# Substitutions in a minibinder against a trafficking protein

The target is trafficking protein particle complex subunit 2-like protein, from the PX clade.

Target sequence: MIVCIAIIGRQNEPLFLRTYTDAEGEEEEDANLRLHNIVHSSLDVVGERKVGRKGASGAADVSTDMFLGHLCPIDEYRVYGYMTSTRLKLLAVLEDVNDIREPELKRVFSTVHNFYVNYLRNPFSPLAKPVDSAKFRLSVDRQINDYNS

Starting binder: SPANAGLSPEQKLDREAAILVDFHEQAESLLRDIEAGDSESIATLRRRLRELRQSARDNGIDEMKKAQIDMLERKIDEEDERRRRQ

Modelled complex:
């Protein structure tokens, strides 16, 4: 289950963060703060990740795969990453309760990336860095809720 | 490495994203410096806008970003007028 999705800028500034937990009231706020801290902590691991997947074939296409896979375990969660050519980072925090199907998670990242590009295409989107769009948020929420269902 | 040959939909998206991210970072930085009010000369601000507009043309996004570019030009004009009244 994806419990948090985040988009992080090139200077490690937060651009977007959403949480998806069953907790309510005060417990929800505590869970959200914990998930923010997990995302922040995982950025150090992303910075260390310089994984090229060049094999003996020398194919550069492996080095252009944006899906980073599993980054780190933190508490009872697993953090997965996705990094674009401009070093925009997408992070997903998942509960460690079932085998995680990486092909499905890769599609989630690719889809959320596409939503972000659509946000950037929109001539009425604010220039300010944090994403400010209900349409974008609802699109992401729908994708994550579909993955979690 | 084969240039553009066999680009996946994901790779094409990433190329477009790179163009848009670079535009938005430059535009946001320019806007911030315009609103700072005295960080750079008007001539420098206008040169940066010309370079941004040219980059948008070169990357094929000038029509898409026309409204944002026009807004930046208006803000430079307003700041120029403000400085001249002081």

All structures and binding effects described here are computed predictions, not measurements.

## Step 1: Glu16Asp

Binder Glu16, in helix 1, touches target Val117 and Arg121, forming a salt bridge with the latter. Is Glu16Asp predicted to bind less well than the parent sequence (the best design so far)?

Result: No, about as well. The shorter aspartate loses Val117 but keeps the salt bridge, which may suffice. The parent sequence stays.

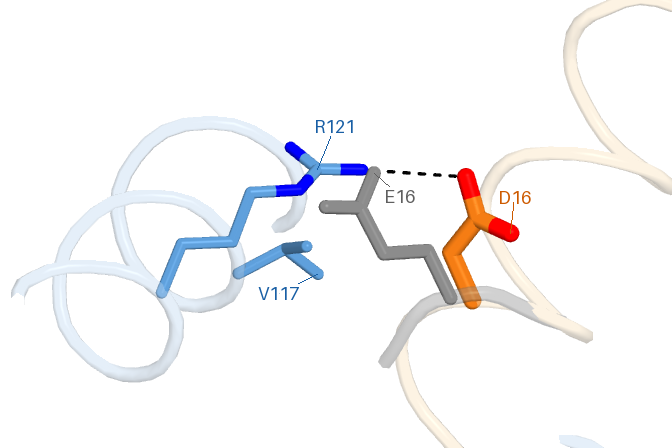
Glu16Asp beside target Val117 and Arg121, with the old side chain gray, the new one orange and target residues blue. Dashes in these pictures mark polar contacts in a single prediction; only those that persist from model to model count as bonds in the text.

## Step 2: Glu25Trp and Glu28Ile

In helix 1, Glu25 forms a salt bridge with target Arg10, and Glu28 rests against target Leu127. Do these substitutions compromise predicted binding?

Result: Yes, severely. Trp25 only grazes Leu127, and Ile28 finds no lasting partner. Losing the charge pair probably contributes. Neither is kept.

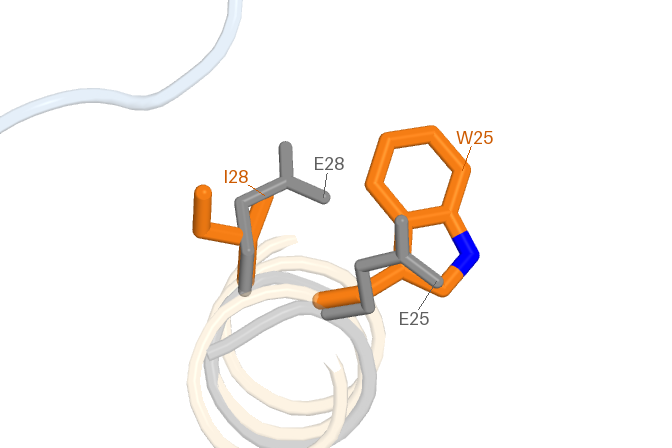
Glu25Trp and Glu28Ile, with the old binder overlaid on the new pose.

## Step 3: Ala27Glu and Glu28Asp

Both binder residues lie against target Leu127. Is this pair predicted to enhance affinity, reduce it or be neutral?

Result: It reduces predicted affinity. Neither new residue holds a contact, suggesting that negative charge alone is not enough beside this hydrophobic loop residue. Both are dropped.

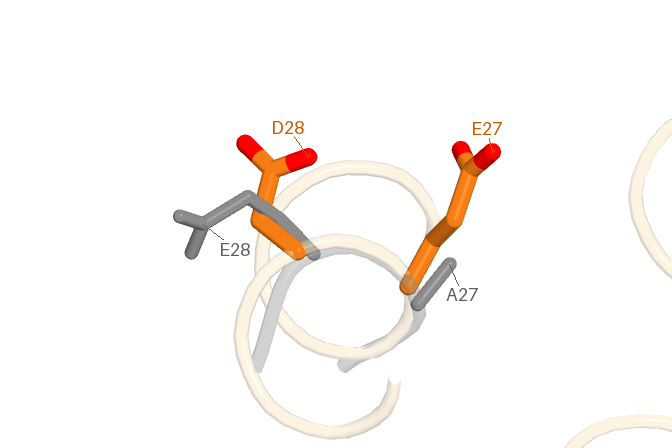
Ala27Glu and Glu28Asp, with the old binder overlaid on the new pose.

## Step 4: Gln11Phe, Leu13Ile and Glu28Lys

Binder Gln11 hydrogen-bonds to target Thr64, Leu13 meets target His113, Asn114 and Val117, and Glu28 touches Leu127. Does the trio improve predicted binding?

Result: No, it is far worse. Phe11 loses its partner, Ile13 retains only Asn114, and Lys28 brings positive charge near target Lys129. The Glu25 salt bridge and two hydrogen bonds to the target backbone also vanish, so several causes are plausible. None is kept.

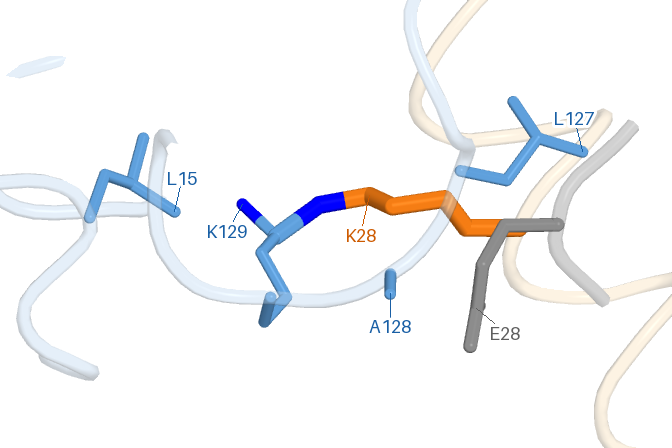
Glu28Lys near target Leu15, Leu127, Ala128 and Lys129.

## Step 5: Ala17Leu, Glu28Tyr and Leu31Tyr

Binder Ala17 brushes target His113 and Val117. Glu28 touches target Leu127, which Leu31 scarcely reaches. Are these substitutions bad news for predicted binding?

Result: Yes. Leu17 nestles among target Thr84, Leu88, His113, Tyr116 and Val117, but Tyr28 moves to Ala128 and Tyr31 has no stable contact. The tyrosines may cost more than the leucine offers. The parent sequence stays.

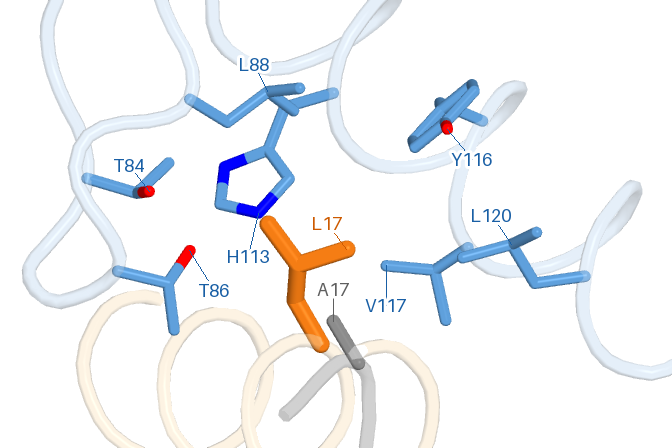
Ala17Leu among target Thr84, Thr86, Leu88, His113, Tyr116, Val117 and Leu120.

## Step 6: Leu45Phe

Binder Leu45, in helix 2, has no lasting target contact. Is Leu45Phe expected to bind less well than the parent sequence?

Result: No, it is predicted to bind better. Phe45 has no lasting contact either, so contacts do not explain the gain; altered packing within the binder might. This becomes the parent sequence.

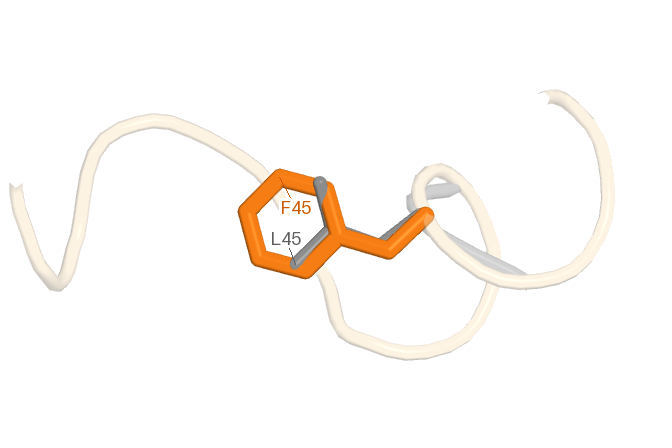
Leu45Phe, with the old binder overlaid on the new pose.

## Step 7: Asp14Tyr and Glu28Ile

Binder Asp14 touches target Met66 and hydrogen-bonds to Ser85, including its backbone. Glu28 now touches target Pro126 and hydrogen-bonds to the Leu127 backbone. Does this pair compromise predicted binding?

Result: Yes. Tyr14 keeps only Met66, Ile28 lies along target Leu127 to Lys129, and the binder shifts. Nonpolar contact seems a poor exchange for those hydrogen bonds. Both are dropped.

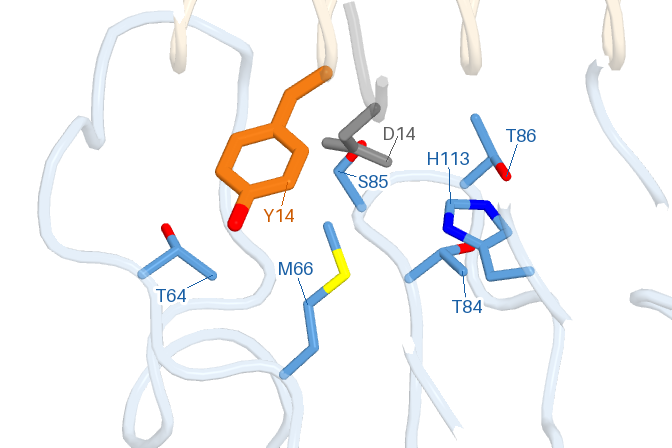
Asp14Tyr near target Thr64, Met66, Thr84, Ser85, Thr86 and His113.

## Step 8: Glu25Leu and Glu28Thr

Binder Glu25 pairs with target Arg10 and touches Leu127, while Glu28 holds the Pro126–Leu127 loop. Is the predicted effect on affinity enhancing, reducing or neutral?

Result: Reducing. Leu25 still touches Leu127 but cannot form a salt bridge, and Thr28 loses the loop. The missing polar links are the likely cost. Neither is kept.

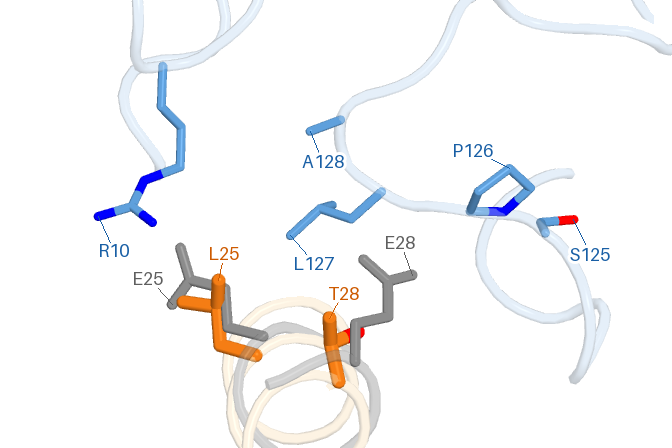
Glu25Leu and Glu28Thr near target Arg10 and Ser125 to Ala128.

## Step 9: Ala17Leu and Met71Tyr

Binder Ala17 grazes target Thr86, His113 and Val117. Met71, in helix 3, leans on target Phe124. Does this pair improve predicted binding?

Result: Yes. Leu17 fills the space between target strand residues Thr84 and Leu88 and helix residues His113, Tyr116 and Val117. Tyr71 offers Phe124 an aromatic partner. Either could explain the gain, and both enter the parent sequence.

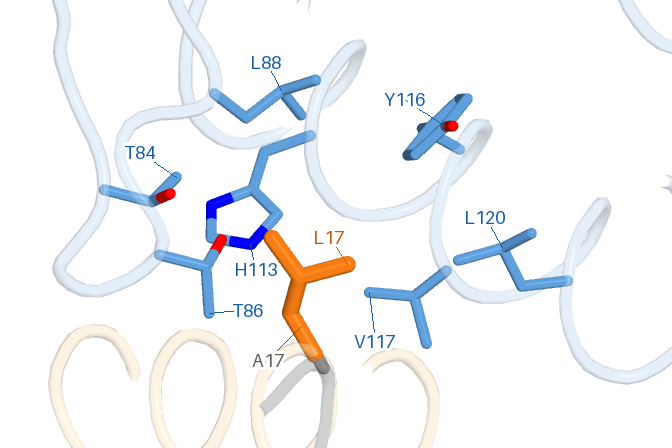
Ala17Leu among target Thr84, Thr86, Leu88, His113, Tyr116, Val117 and Leu120.

## Step 10: Glu16Lys, Val21Ile and Glu28Phe

Binder Glu16 touches target Val117 and pairs with Arg121. Val21 meets target Thr86 and Leu127, and Glu28 hydrogen-bonds to the Leu127 backbone. Is this bad news for predicted binding?

Result: Yes, very bad. Ile21 keeps valine's partners, but Lys16 loses the salt bridge and Phe28 trades its hydrogen bond for contact with target Phe124 to Pro126. Those losses probably matter most. All are dropped.

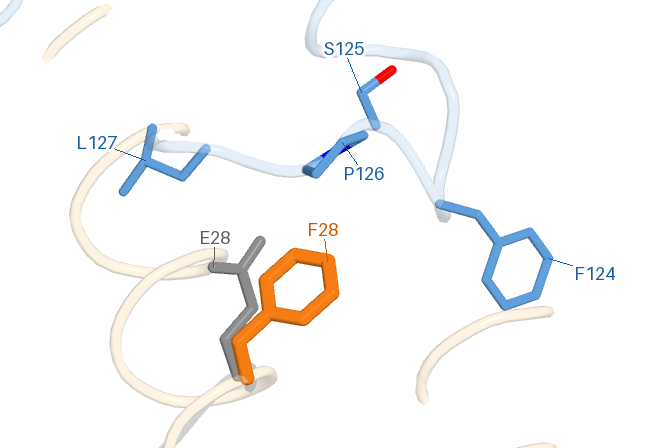
Glu28Phe beside target Phe124 to Leu127.

## Step 11: Glu16Asn, Ala18Phe and Glu28Arg

Binder Glu16 and Glu28 hold target Arg121 and Leu127 respectively, while Ala18 skims target Ser85 and Thr86. Is this variant predicted to bind less well than the parent sequence?

Result: Yes, far less well. Its placement is too uncertain to assign contacts. Removing two acids or crowding the Ser85 loop could be responsible. The parent sequence stays.

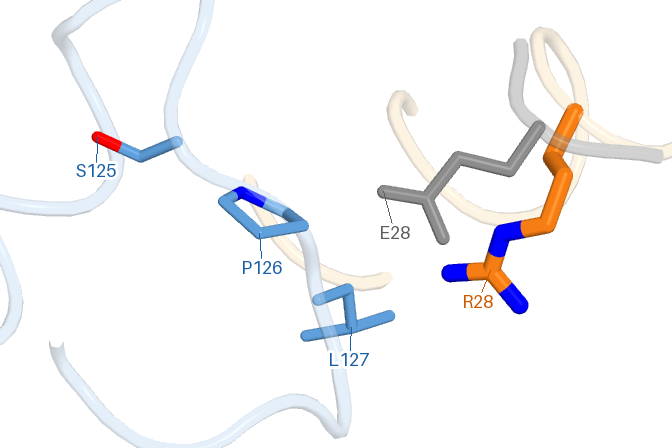
Glu28Arg near target Ser125, Pro126 and Leu127.

## Step 12: Arg57Ala, Lys65Met and Asp80Leu

Binder Lys65, in helix 3, hydrogen-bonds to the backbone of target Leu120 and Arg121. Arg57 (helix 2) and Asp80 (helix 3) make no lasting target contact. Do these substitutions compromise predicted binding?

Result: No, they strengthen it. Met65 lies against target Arg121 and Pro123, and binder His24 gains contact with Leu120 and Pro123. An uncharged chain may suit the arginine's surroundings, though Ala57 and Leu80, still away from the target, could act indirectly. All three enter the parent sequence.

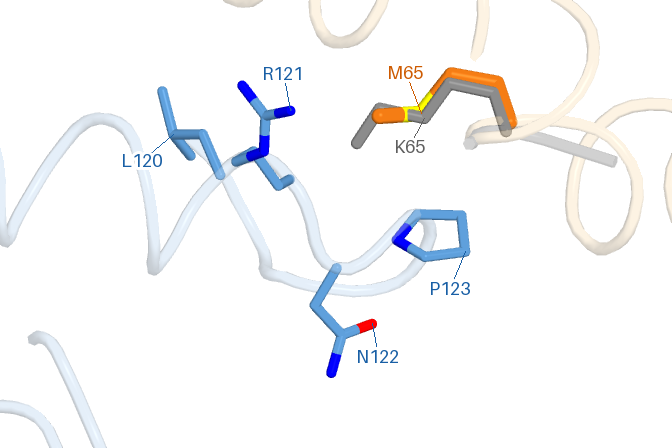
Lys65Met beside target Leu120 to Pro123.

## Step 13: Leu17Glu

Binder Leu17 sits among target Thr84, Leu88, His113, Tyr116 and Val117. Is Leu17Glu predicted to enhance affinity, reduce it or be neutral?

Result: Roughly neutral. Glu17 hydrogen-bonds to target Thr84, Thr86 and His113 while still touching Leu88 and Val117. These polar partners may offset the cost of tucking in a charge. Leu17 stays.

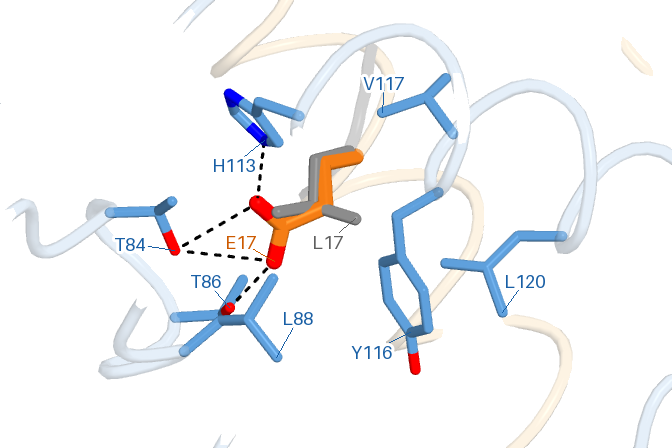
Leu17Glu among target Thr84, Thr86, Leu88, His113, Tyr116, Val117 and Leu120.

## Step 14: Leu13Glu and Glu28Ile

Binder Leu13 covers target Ser110, His113 and Asn114, and its backbone hydrogen-bonds to His113. Glu28 hydrogen-bonds to the target's Leu127 backbone. Does this pair improve predicted binding?

Result: No, it is much worse. Glu13 holds only Asn114, with a hydrogen bond, and Ile28 touches Leu127 without one. Binder residues 17, 20 and 21 also lose contacts, suggesting that helix 1 sits less snugly. Both are dropped.

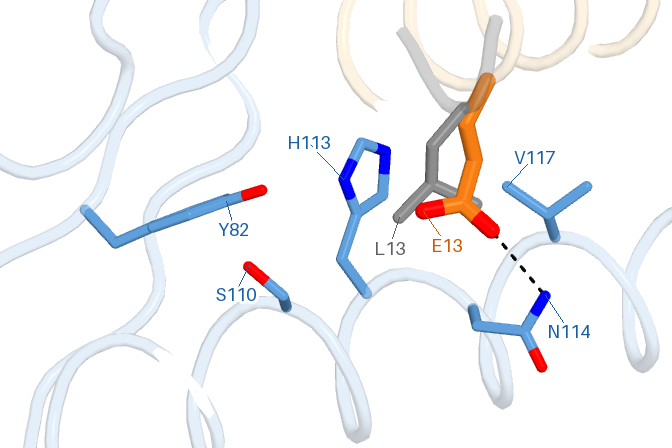
Leu13Glu near target Tyr82, Ser110, His113, Asn114 and Val117.

## Step 15: Leu20Ala

Binder Leu20 rests on target Val117 and Leu120. Is Leu20Ala bad news for predicted binding?

Result: Yes. Alanine reaches only Leu120, and binder His24 loses target Pro123. This hydrophobic patch apparently needs the larger side chain, so Leu20 stays.

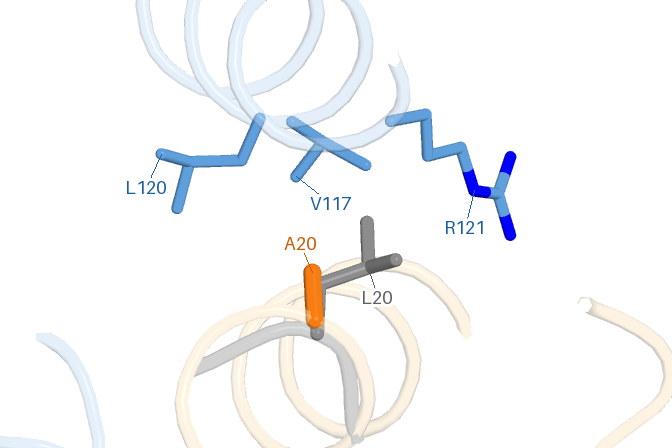
Leu20Ala beside target Val117, Leu120 and Arg121.

## Step 16: Glu10Trp, Ala18Gly and Leu20Gln

Binder Glu10 grazes target Met66, Ala18 skims Ser85 and Thr86, and Leu20 covers Val117 and Leu120. Is this variant expected to bind less well than the parent sequence?

Result: Yes, far less well. The binder adopts a different pose, with Gln20 just reaching target Arg53 and no stable contact for Trp10 or Gly18. Losing the hydrophobic anchor may contribute, as may glycine's tendency to loosen helices. None is kept.

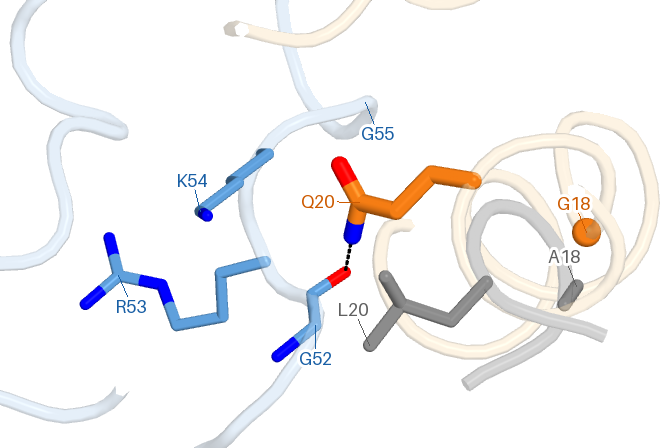
Leu20Gln and Ala18Gly with target Gly52 to Gly55, the old binder overlaid on the new pose.

## Step 17: Leu13Ile

Binder Leu13 lies across target Ser110, His113 and Asn114. Does Leu13Ile compromise predicted binding?

Result: No, it is about unchanged. Ile13 loses Ser110 and the backbone hydrogen bond but still touches His113 and Asn114, so similar nonpolar bulk seems adequate. The parent sequence stays.

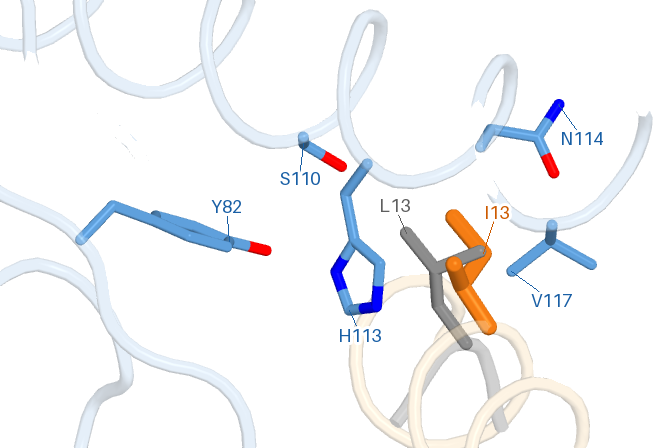
Leu13Ile near target Tyr82, Ser110, His113, Asn114 and Val117.

## The final design

The best design comes from step 12 and carries Ala17Leu, Leu45Phe, Arg57Ala, Lys65Met, Met71Tyr and Asp80Leu. It is predicted to bind far better than the starting binder, with a confidently modelled interface.

Final binder: SPANAGLSPEQKLDRELAILVDFHEQAESLLRDIEAGDSESIATFRRRLRELRQSAADNGIDEMMKAQIDYLERKIDEELERRRRQ

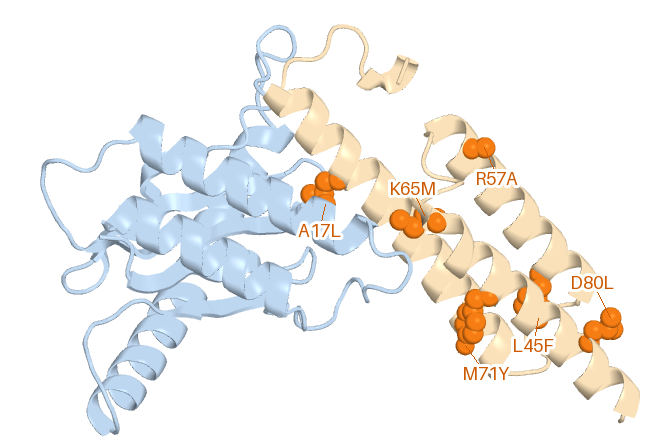
The final complex, target pale blue and binder pale orange, with side chains that differ from the start as orange spheres.

## What this target wants

Along binder helix 1, the predictions favor leucine or isoleucine at 13, against target His113 and Asn114, and a large nonpolar residue at 20, over Val117 and Leu120. Position 17 accepts leucine or a hydrogen-bonding glutamate, and position 16 either acid.

They also favor keeping the binder's polar links: Asp14 to target Ser85, His24 to the Leu120 and Ser125 backbone, Glu25 to Arg10, and Glu28 to the Leu127 backbone. Every variant replacing Glu28 fares worse, although none changes it alone, and His24 is untested.

On helix 3, the favored design sets Met65 against target Arg121 and Pro123, and Tyr71 against Phe124, though neither is tested alone. Phe45 helps from outside the interface.

The predictions argue against shrinking Leu20 and, less certainly, against trading the polar links for hydrophobic bulk or placing positive charge near target Arg121 or Lys129.